The binder covers a mostly helical surface of a bAvd-like domain-containing protein from the Patescibacteria group. This surface brings together the target's N-terminus, the end of a middle helix with its adjoining loop, and the C-terminal helix, where nonpolar side chains lie among lysines and arginines.

Target sequence: MFQASYDLLRDIHLARRTFAKTEKYSLGEALERSVLDILLHITDAGRMKHEWKVAAIDQALRELERAKILMRLAWDLQQINDRRMSLWQEAAQKIGRMLGGWRKVA

The starting design is a 76-residue minibinder: SSEDFRDMAENFKRIFSRFAKHLEPKQRKRVEALVKKIEKAKNEEDIMDLFEEFEEIWEEAERTDPGFREWLESDS

This is the structural model for those sequences.
Amino acid sequence: MFQASYDLLRDIHLARRTFAKTEKYSLGEALERSVLDILLHITDAGRMKHEWKVAAIDQALRELERAKILMRLAWDLQQINDRRMSLWQEAAQKIGRMLGGWRKVA
Amino acid sequence: SSEDFRDMAENFKRIFSRFAKHLEPKQRKRVEALVKKIEKAKNEEDIMDLFEEFEEIWEEAERTDPGFREWLESDS
């Protein structure tokens, strides 16, 4: 989930370079920030005592849901193609399953 | 910091040990070996490398272990 989130962030960062100007600094920035925040909350959960761990995982899950919405919007606005949309959704689903599993054993 | 490192190491040992119980024997032994390696880790980078290895085991188990997949989905 850490590596998967890092890889997703890297790919989003690279794809954002090709967004139209009007989307790059609004939608693109929001999407990249949401995925960065997933990674930061995962890092926090790894260092926290158990009373705060679930809250950090839940924050990461909320940011993941936000990112999924923004990915769909980027696709609807033709800023990413079908292949990239499919790869990003697959990555997001994998991150979500790992976060869910981590939450169960937290 | 060394306090953060030790907290991180303890958290991941606990997590790996708990996940191991839901894996088939081959993958369980791989995760148990990672738990032992955490005990020998010198810094956060060592822990993150072991976590990356754990994620590879997880991905293989999702593909090959129906019981693990069912456990992951039991709350959804």

All structures and effects on binding described here are inferred by computation, and none is measured. Each candidate makes one or more swaps in the parent sequence, meaning the best design up to that point.

## Candidate 1

The binder's Phe19, in helix 1, rests against the target's Gly101, Trp102 and Val105. What does Phe19Asn do?

Result: The swap is strongly disfavored by the calculation, and no reliable bound structure emerges. A small polar amide probably cannot replace an aromatic ring on this nonpolar patch.

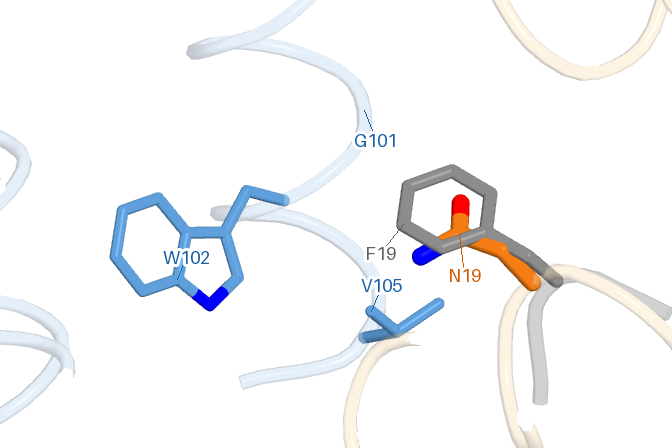
Phe19Asn is shown with the old side chain in gray, the new one in orange, and target residues Gly101, Trp102 and Val105 in blue. Dashes in these pictures mark polar contacts in a single prediction; a bond that most other predictions lack is treated as absent in the text.

## Candidate 2

In binder helix 1, Arg18 touches the target's Val105 and hydrogen-bonds to the backbone there and at Ala106. Trp58, in helix 3, lies against the target's Arg97 and Met98. How do Arg18Lys and Trp58Ala fare together?

Result: The calculation disfavors the pair and cannot place the binder with confidence. Losing the large indole ring is the more drastic chemical change, but this candidate cannot separate the two swaps.

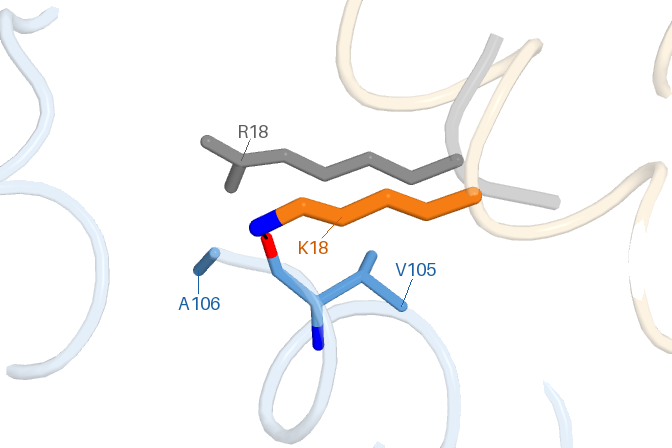
Arg18Lys appears beside target residues Val105 and Ala106.

## Candidate 3

Leu72, in binder helix 4, only grazes the target's Arg97, Gly101 and Lys104, while Asp75, in the binder's tail, leans on Lys104. What follows from Leu72Met with Asp75Ser?

Result: This combination is disfavored, and its binding arrangement is uncertain. Removing a negative charge near the target's lysine may matter, although either swap could be responsible.

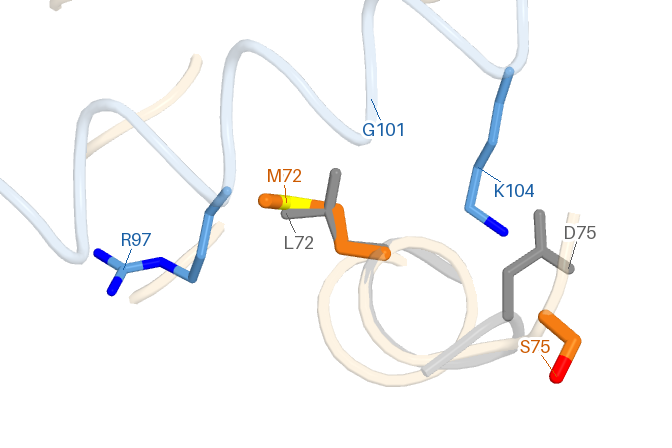
Leu72Met and Asp75Ser are drawn with the target's Arg97, Gly101 and Lys104.

## Candidate 4

Glu59, in binder helix 3, lies alongside the target's Lys94 and forms a salt bridge with it. What is the effect of Glu59Lys?

Result: The calculation strongly disfavors it, yielding no dependable complex. The likely reason is that an attractive pair becomes two neighboring positive charges.

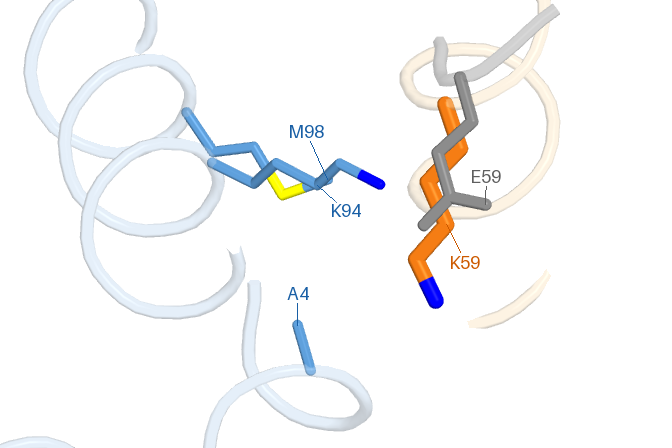
Glu59Lys is shown near target residues Ala4, Lys94 and Met98.

## Candidate 5

In binder helix 3, Glu44 brushes the target's Arg47, and Glu55 touches the target's Met1 while hydrogen-bonding to the backbone of Met1, Phe2 and Gln3. How does Glu44Ile with Glu55Lys compare with the parent sequence?

Result: It is strongly disfavored, with no trustworthy placement. A carboxylate suits the exposed backbone NH groups at the start of a helix, and lysine cannot accept their hydrogen bonds. That may explain the loss, though Glu44Ile could contribute.

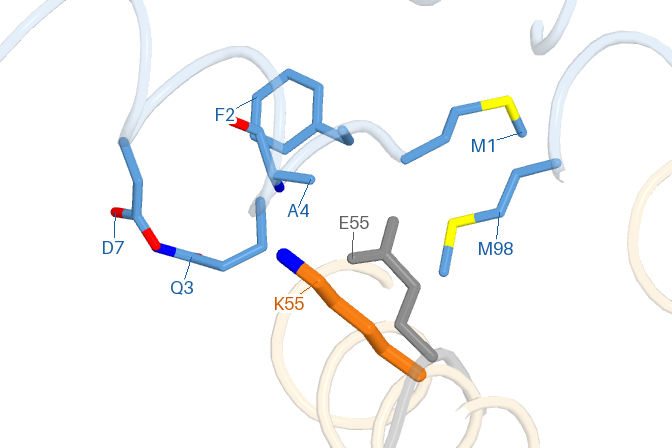
Glu55Lys, overlaid on the parent's pose, is shown with target residues including Met1, Phe2, Gln3 and Ala4.

## Candidate 6

The binder's Trp58 spans the target's Arg97 and Met98. What happens with Trp58Ala alone?

Result: Strongly disfavored by the calculation, this candidate has no well-defined bound position. Alanine's methyl group presumably leaves bare the surface that the indole covers. The swap is damaging enough by itself to be the likely cause in Candidate 2.

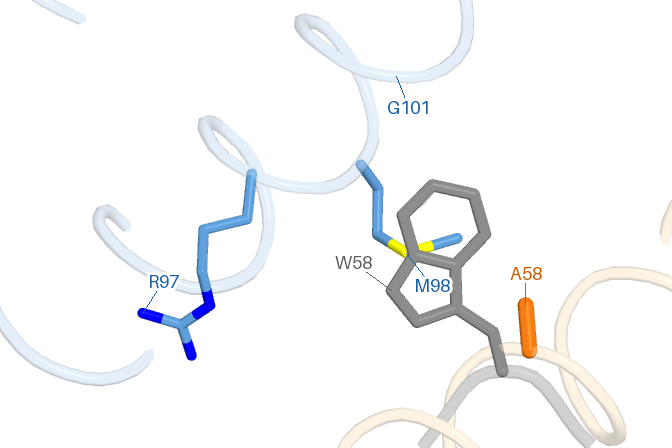
Trp58Ala appears with the target's Arg97, Met98 and Gly101.

## Candidate 7

Ser74, in the binder's tail, hydrogen-bonds to the target's Lys104. How does Ser74Ile fare?

Result: The calculation disfavors the swap and leaves the complex unresolved. Isoleucine has no hydroxyl, so it is probably a poorer partner for the lysine's charged tip.

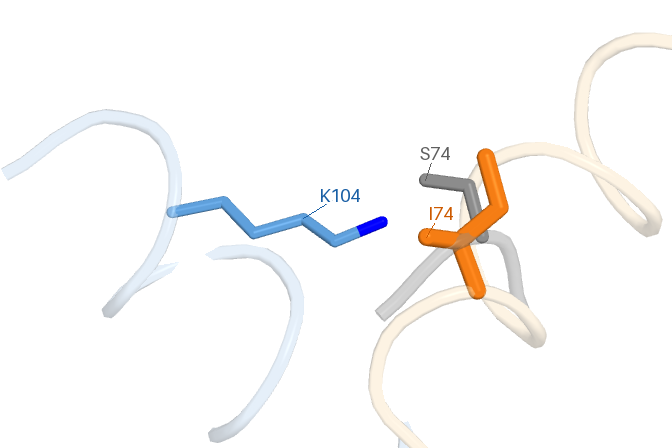
Ser74Ile is drawn beside the target's Lys104.

## Candidate 8

Ile15, in binder helix 1, sits against the target's Trp102, and the binder's Glu55 bonds to the target's N-terminal backbone. What comes of Ile15Gln with Glu55Val?

Result: The pair is disfavored, and no new contacts can be assigned reliably. Glutamine brings a polar group to a nonpolar contact, while valine removes a hydrogen-bond acceptor. Either or both could account for the decline.

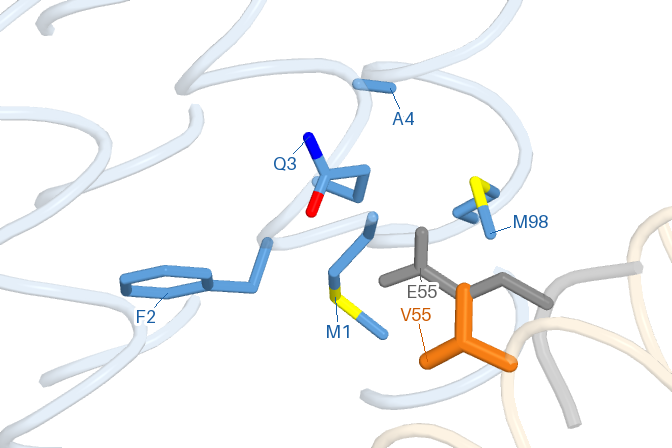
Glu55Val is shown with target residues Met1, Phe2, Gln3, Ala4 and Met98.

## Candidate 9

The binder's Leu72 makes only glancing contact with the target's Arg97, Gly101 and Lys104. What does Leu72Met do by itself?

Result: The calculation is essentially indifferent, so leucine stays. The binder's Met72 and Trp58 both settle against the target's Gly101, while its Phe51 loses contact with the target's Phe2. This tolerance points to Asp75Ser, alone or in combination, as the trouble in Candidate 3.

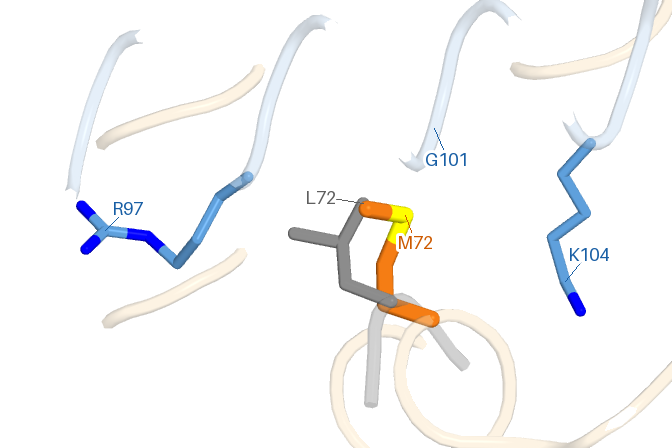
Leu72Met appears near the target's Arg97, Gly101 and Lys104.

## Candidate 10

Met8, in binder helix 1, skims the target's Gly46 and Arg47, while the binder's Glu55 hydrogen-bonds to the start of the target chain. What about Met8Gln with Glu55Ile?

Result: The calculation strongly disfavors them and finds no convincing complex. Lysine, valine and isoleucine at position 55 all accompany losses, which suggests that the carboxylate matters, although each comes with a second swap.

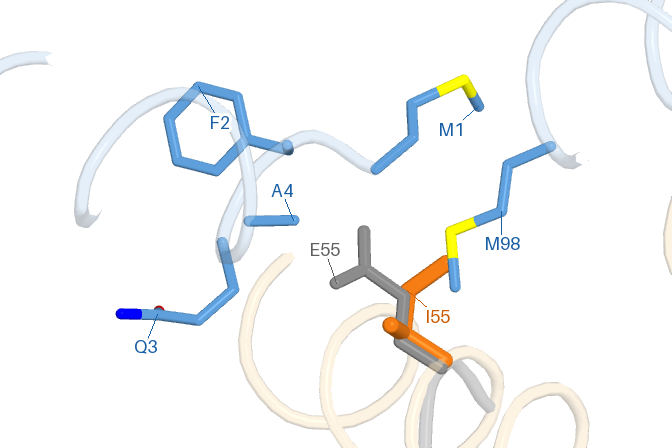
Glu55Ile, overlaid on the parent's pose, is shown with the target's Met1, Phe2, Gln3, Ala4 and Met98.

## Candidate 11

Glu52, in binder helix 3, scarcely reaches the target's Gln3. What is the effect of Glu52Lys?

Result: The swap is favored by the calculation and enters the parent sequence. Lys52 lies against Gln3, and the binder's Glu55 gains a hydrogen bond to the backbone of the target's Ala4. The benefit could come from these contacts or from removing a negative charge one turn from Glu55.

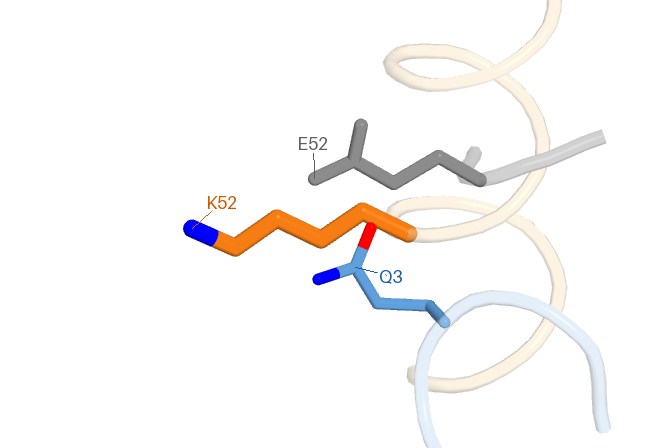
Glu52Lys is drawn beside the target's Gln3.

## Candidate 12

Asn11, in binder helix 1, nestles against the target's Gly46 and hydrogen-bonds to the target's Lys53 and the backbone of Gly46 and Met48. How does Asn11Val fare?

Result: It is strongly disfavored, leaving the binder's position in doubt. Valine is similar in size, but its side chain forms no hydrogen bonds, so the amide's polar contacts appear to be what counts.

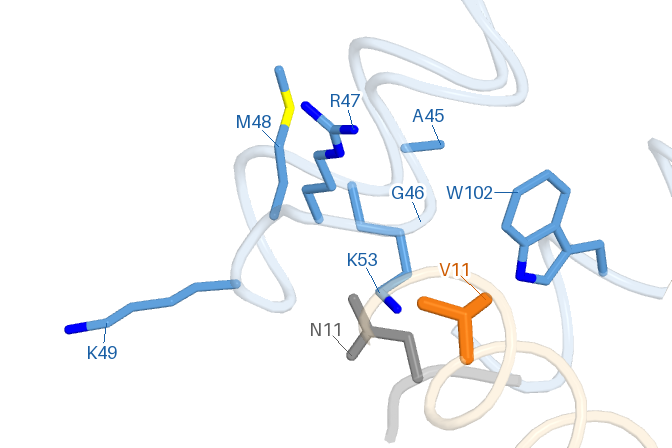
Asn11Val is shown among target residues including Gly46, Met48 and Lys53.

## Candidate 13

The binder's Phe19 covers the target's Gly101, Trp102 and Val105, and Glu62, in helix 3, forms a salt bridge with the target's Arg97. What do Phe19Asn and Glu62Ser do together?

Result: The calculation strongly disfavors the combination and gives no credible bound arrangement. Phe19Asn alone causes a large loss in Candidate 1, so little can be inferred about Glu62Ser.

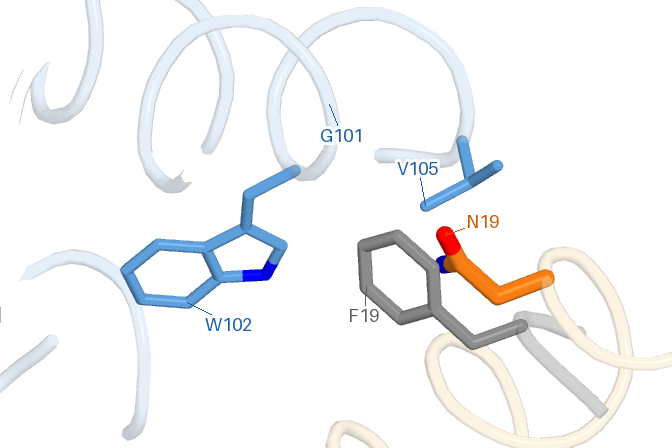
Phe19Asn appears with the target's Gly101, Trp102 and Val105.

## Candidate 14

The binder's Lys52 now rests on the target's Gln3. What follows from Lys52Ala?

Result: The swap is neither favored nor disfavored, and lysine is kept. Alanine hardly reaches Gln3, while the binder's Trp58 gains contact with the target's Gly101. Since alanine does about as well, the gain in Candidate 11 probably owes more to removing glutamate than to adding lysine.

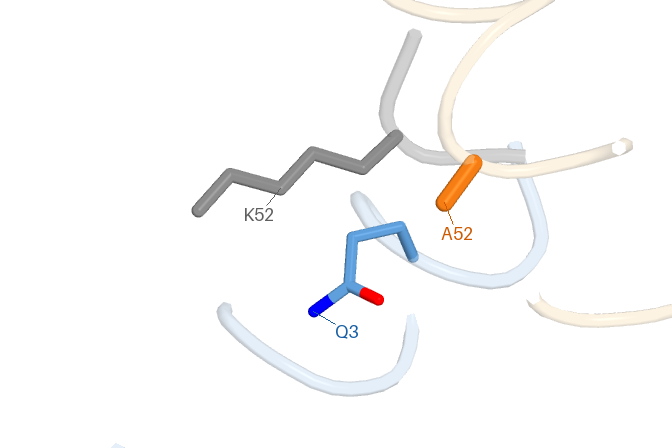
Lys52Ala is drawn next to the target's Gln3.

## Candidate 15

In binder helix 1, Asp7 forms a salt bridge with the target's Lys49, and Arg18 touches the target's Val105 and hydrogen-bonds to its backbone. How does Asp7Asn with Arg18Lys compare?

Result: The calculation favors the pair, and both swaps are carried forward. Asn7 gives up the salt bridge but stays against Lys49, and it now contacts the target's Arg47 and bonds to its backbone. Lys18 preserves the Val105 contacts. The new backbone bond is a plausible source of the gain, but neither swap is tested alone.

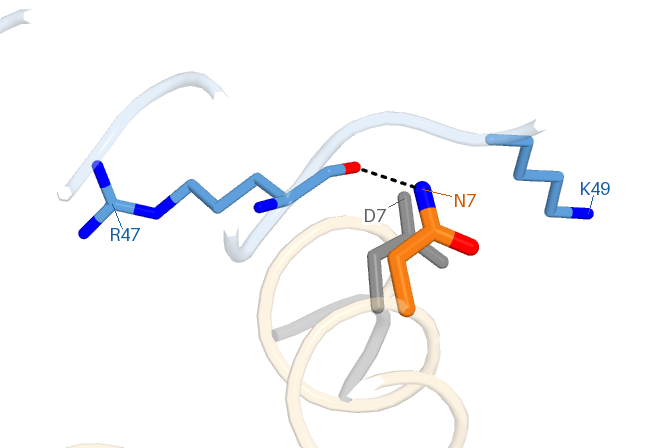
Asp7Asn is shown with target residues Arg47 and Lys49.

## Candidate 16

Pro66, in binder helix 4, has no lasting contact with the target. What does Pro66Glu do?

Result: The outcome is about neutral, and the parent sequence stands. Glutamate also stays clear of the target, which probably explains the lack of effect.

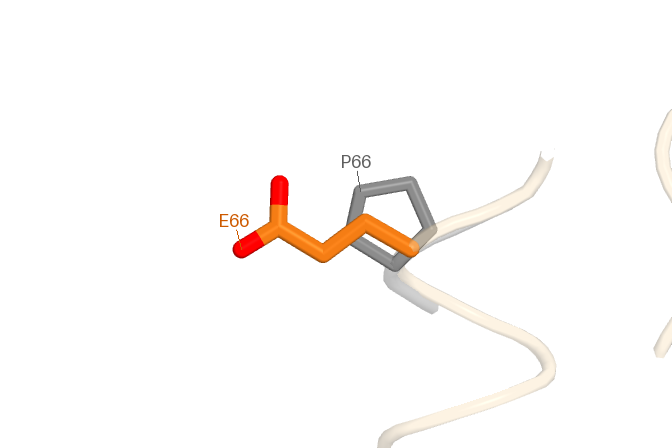
Pro66Glu is shown with no target residue close enough to draw.

## Candidate 17

The binder's Glu62 lies against the target's Arg97 and pairs with its charge. What is the effect of Glu62Ile?

Result: The calculation has no real preference, so glutamate remains. Ile62 makes no steady target contact. The binder's Glu59 also loses its salt bridge to the target's Lys94, and Glu55 loses its packing against the target's Gln3 and its bond to Ala4. The contacts do not explain why these losses cost so little.

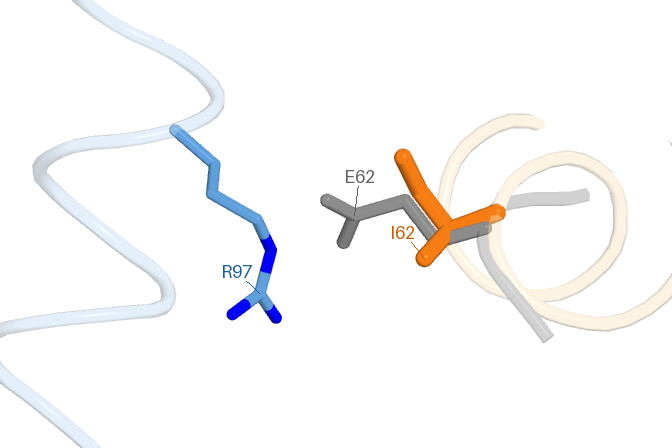
Glu62Ile appears beside the target's Arg97.

## Candidate 18

In the current parent sequence, the tail residue Asp75 only brushes the target's Lys104. How does Asp75Glu fare?

Result: It comes out roughly level and is not adopted. Glu75 touches Lys104 just as lightly, the binder's Ser76 gains a hydrogen bond to that lysine, and Asn11 settles against the target's Lys53. Keeping the negative charge may be why glutamate is tolerated where serine seems not to be.

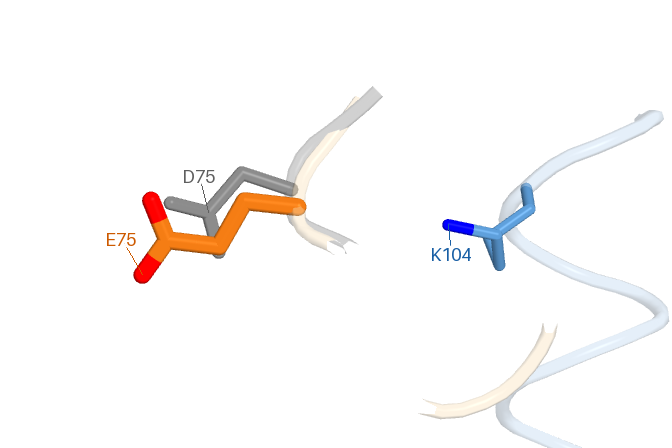
Asp75Glu is drawn near the target's Lys104.

## Candidate 19

Ile15, in binder helix 1, contacts the target's Trp102. What happens with Ile15Met?

Result: The swap is strongly favored by the calculation and is kept. Met15 retains the Trp102 contact and also reaches the target's Met1. The binder's Met8 trades contact with the target's Arg47 for a backbone-to-backbone hydrogen bond with Gly46, and the backbone of its Leu72 bonds to the target's Lys104. A longer, unbranched nonpolar chain probably bridges two parts of the target and lets the binder seat better.

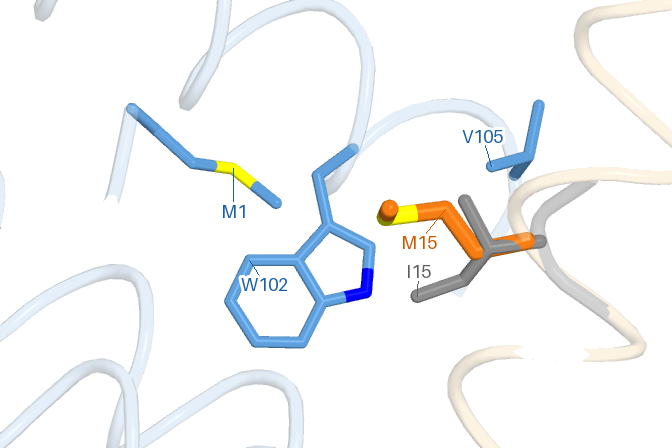
Ile15Met is shown with target residues Met1, Trp102 and Val105.

## The design and its target

The best design overall is Candidate 19, which carries Asp7Asn, Ile15Met, Arg18Lys and Glu52Lys. The calculation strongly favors it over the starting design, and its interface is predicted with confidence.

Final sequence: SSEDFRNMAENFKRMFSKFAKHLEPKQRKRVEALVKKIEKAKNEEDIMDLFKEFEEIWEEAERTDPGFREWLESDS

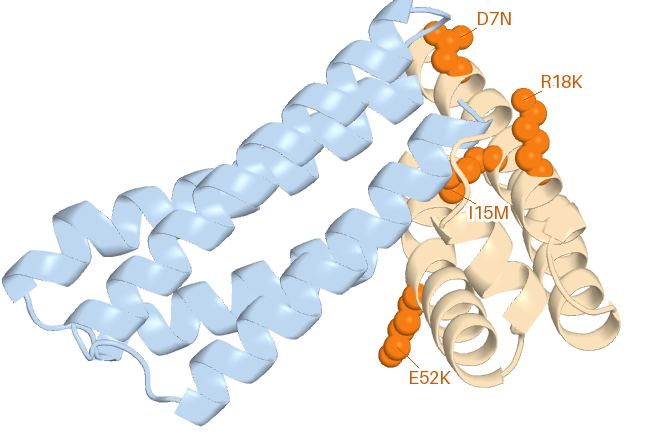
The whole final complex is shown with the target in pale blue, the binder in pale orange, and side chains that differ from the start as orange spheres.

Against this target, the predictions favor large nonpolar side chains facing the C-terminal helix: Phe19 over the target's Gly101, Trp102 and Val105, Trp58 over its Arg97 and Met98, and a flexible Met15 reaching from its Trp102 to Met1.

Around that core, they favor polar groups matched to the target's backbone. The clearest case is the binder's Asn11 at the target's Gly46 and Met48. Paired swaps lend less direct support to Glu55 at the target's N-terminus and Asn7 at its Arg47. Near the target's lysines, acidic or hydrogen-bonding residues seem to suit: Glu59 by Lys94, and Ser74 and probably an acid at position 75 by Lys104. Binder positions 62, 66 and 72 tolerate the single swaps tried, and position 52 does better with lysine or alanine than with glutamate.

The predictions argue against shrinking the aromatic anchors, replacing Asn11 or Ser74 with nonpolar side chains, and placing a positive charge opposite the target's Lys94.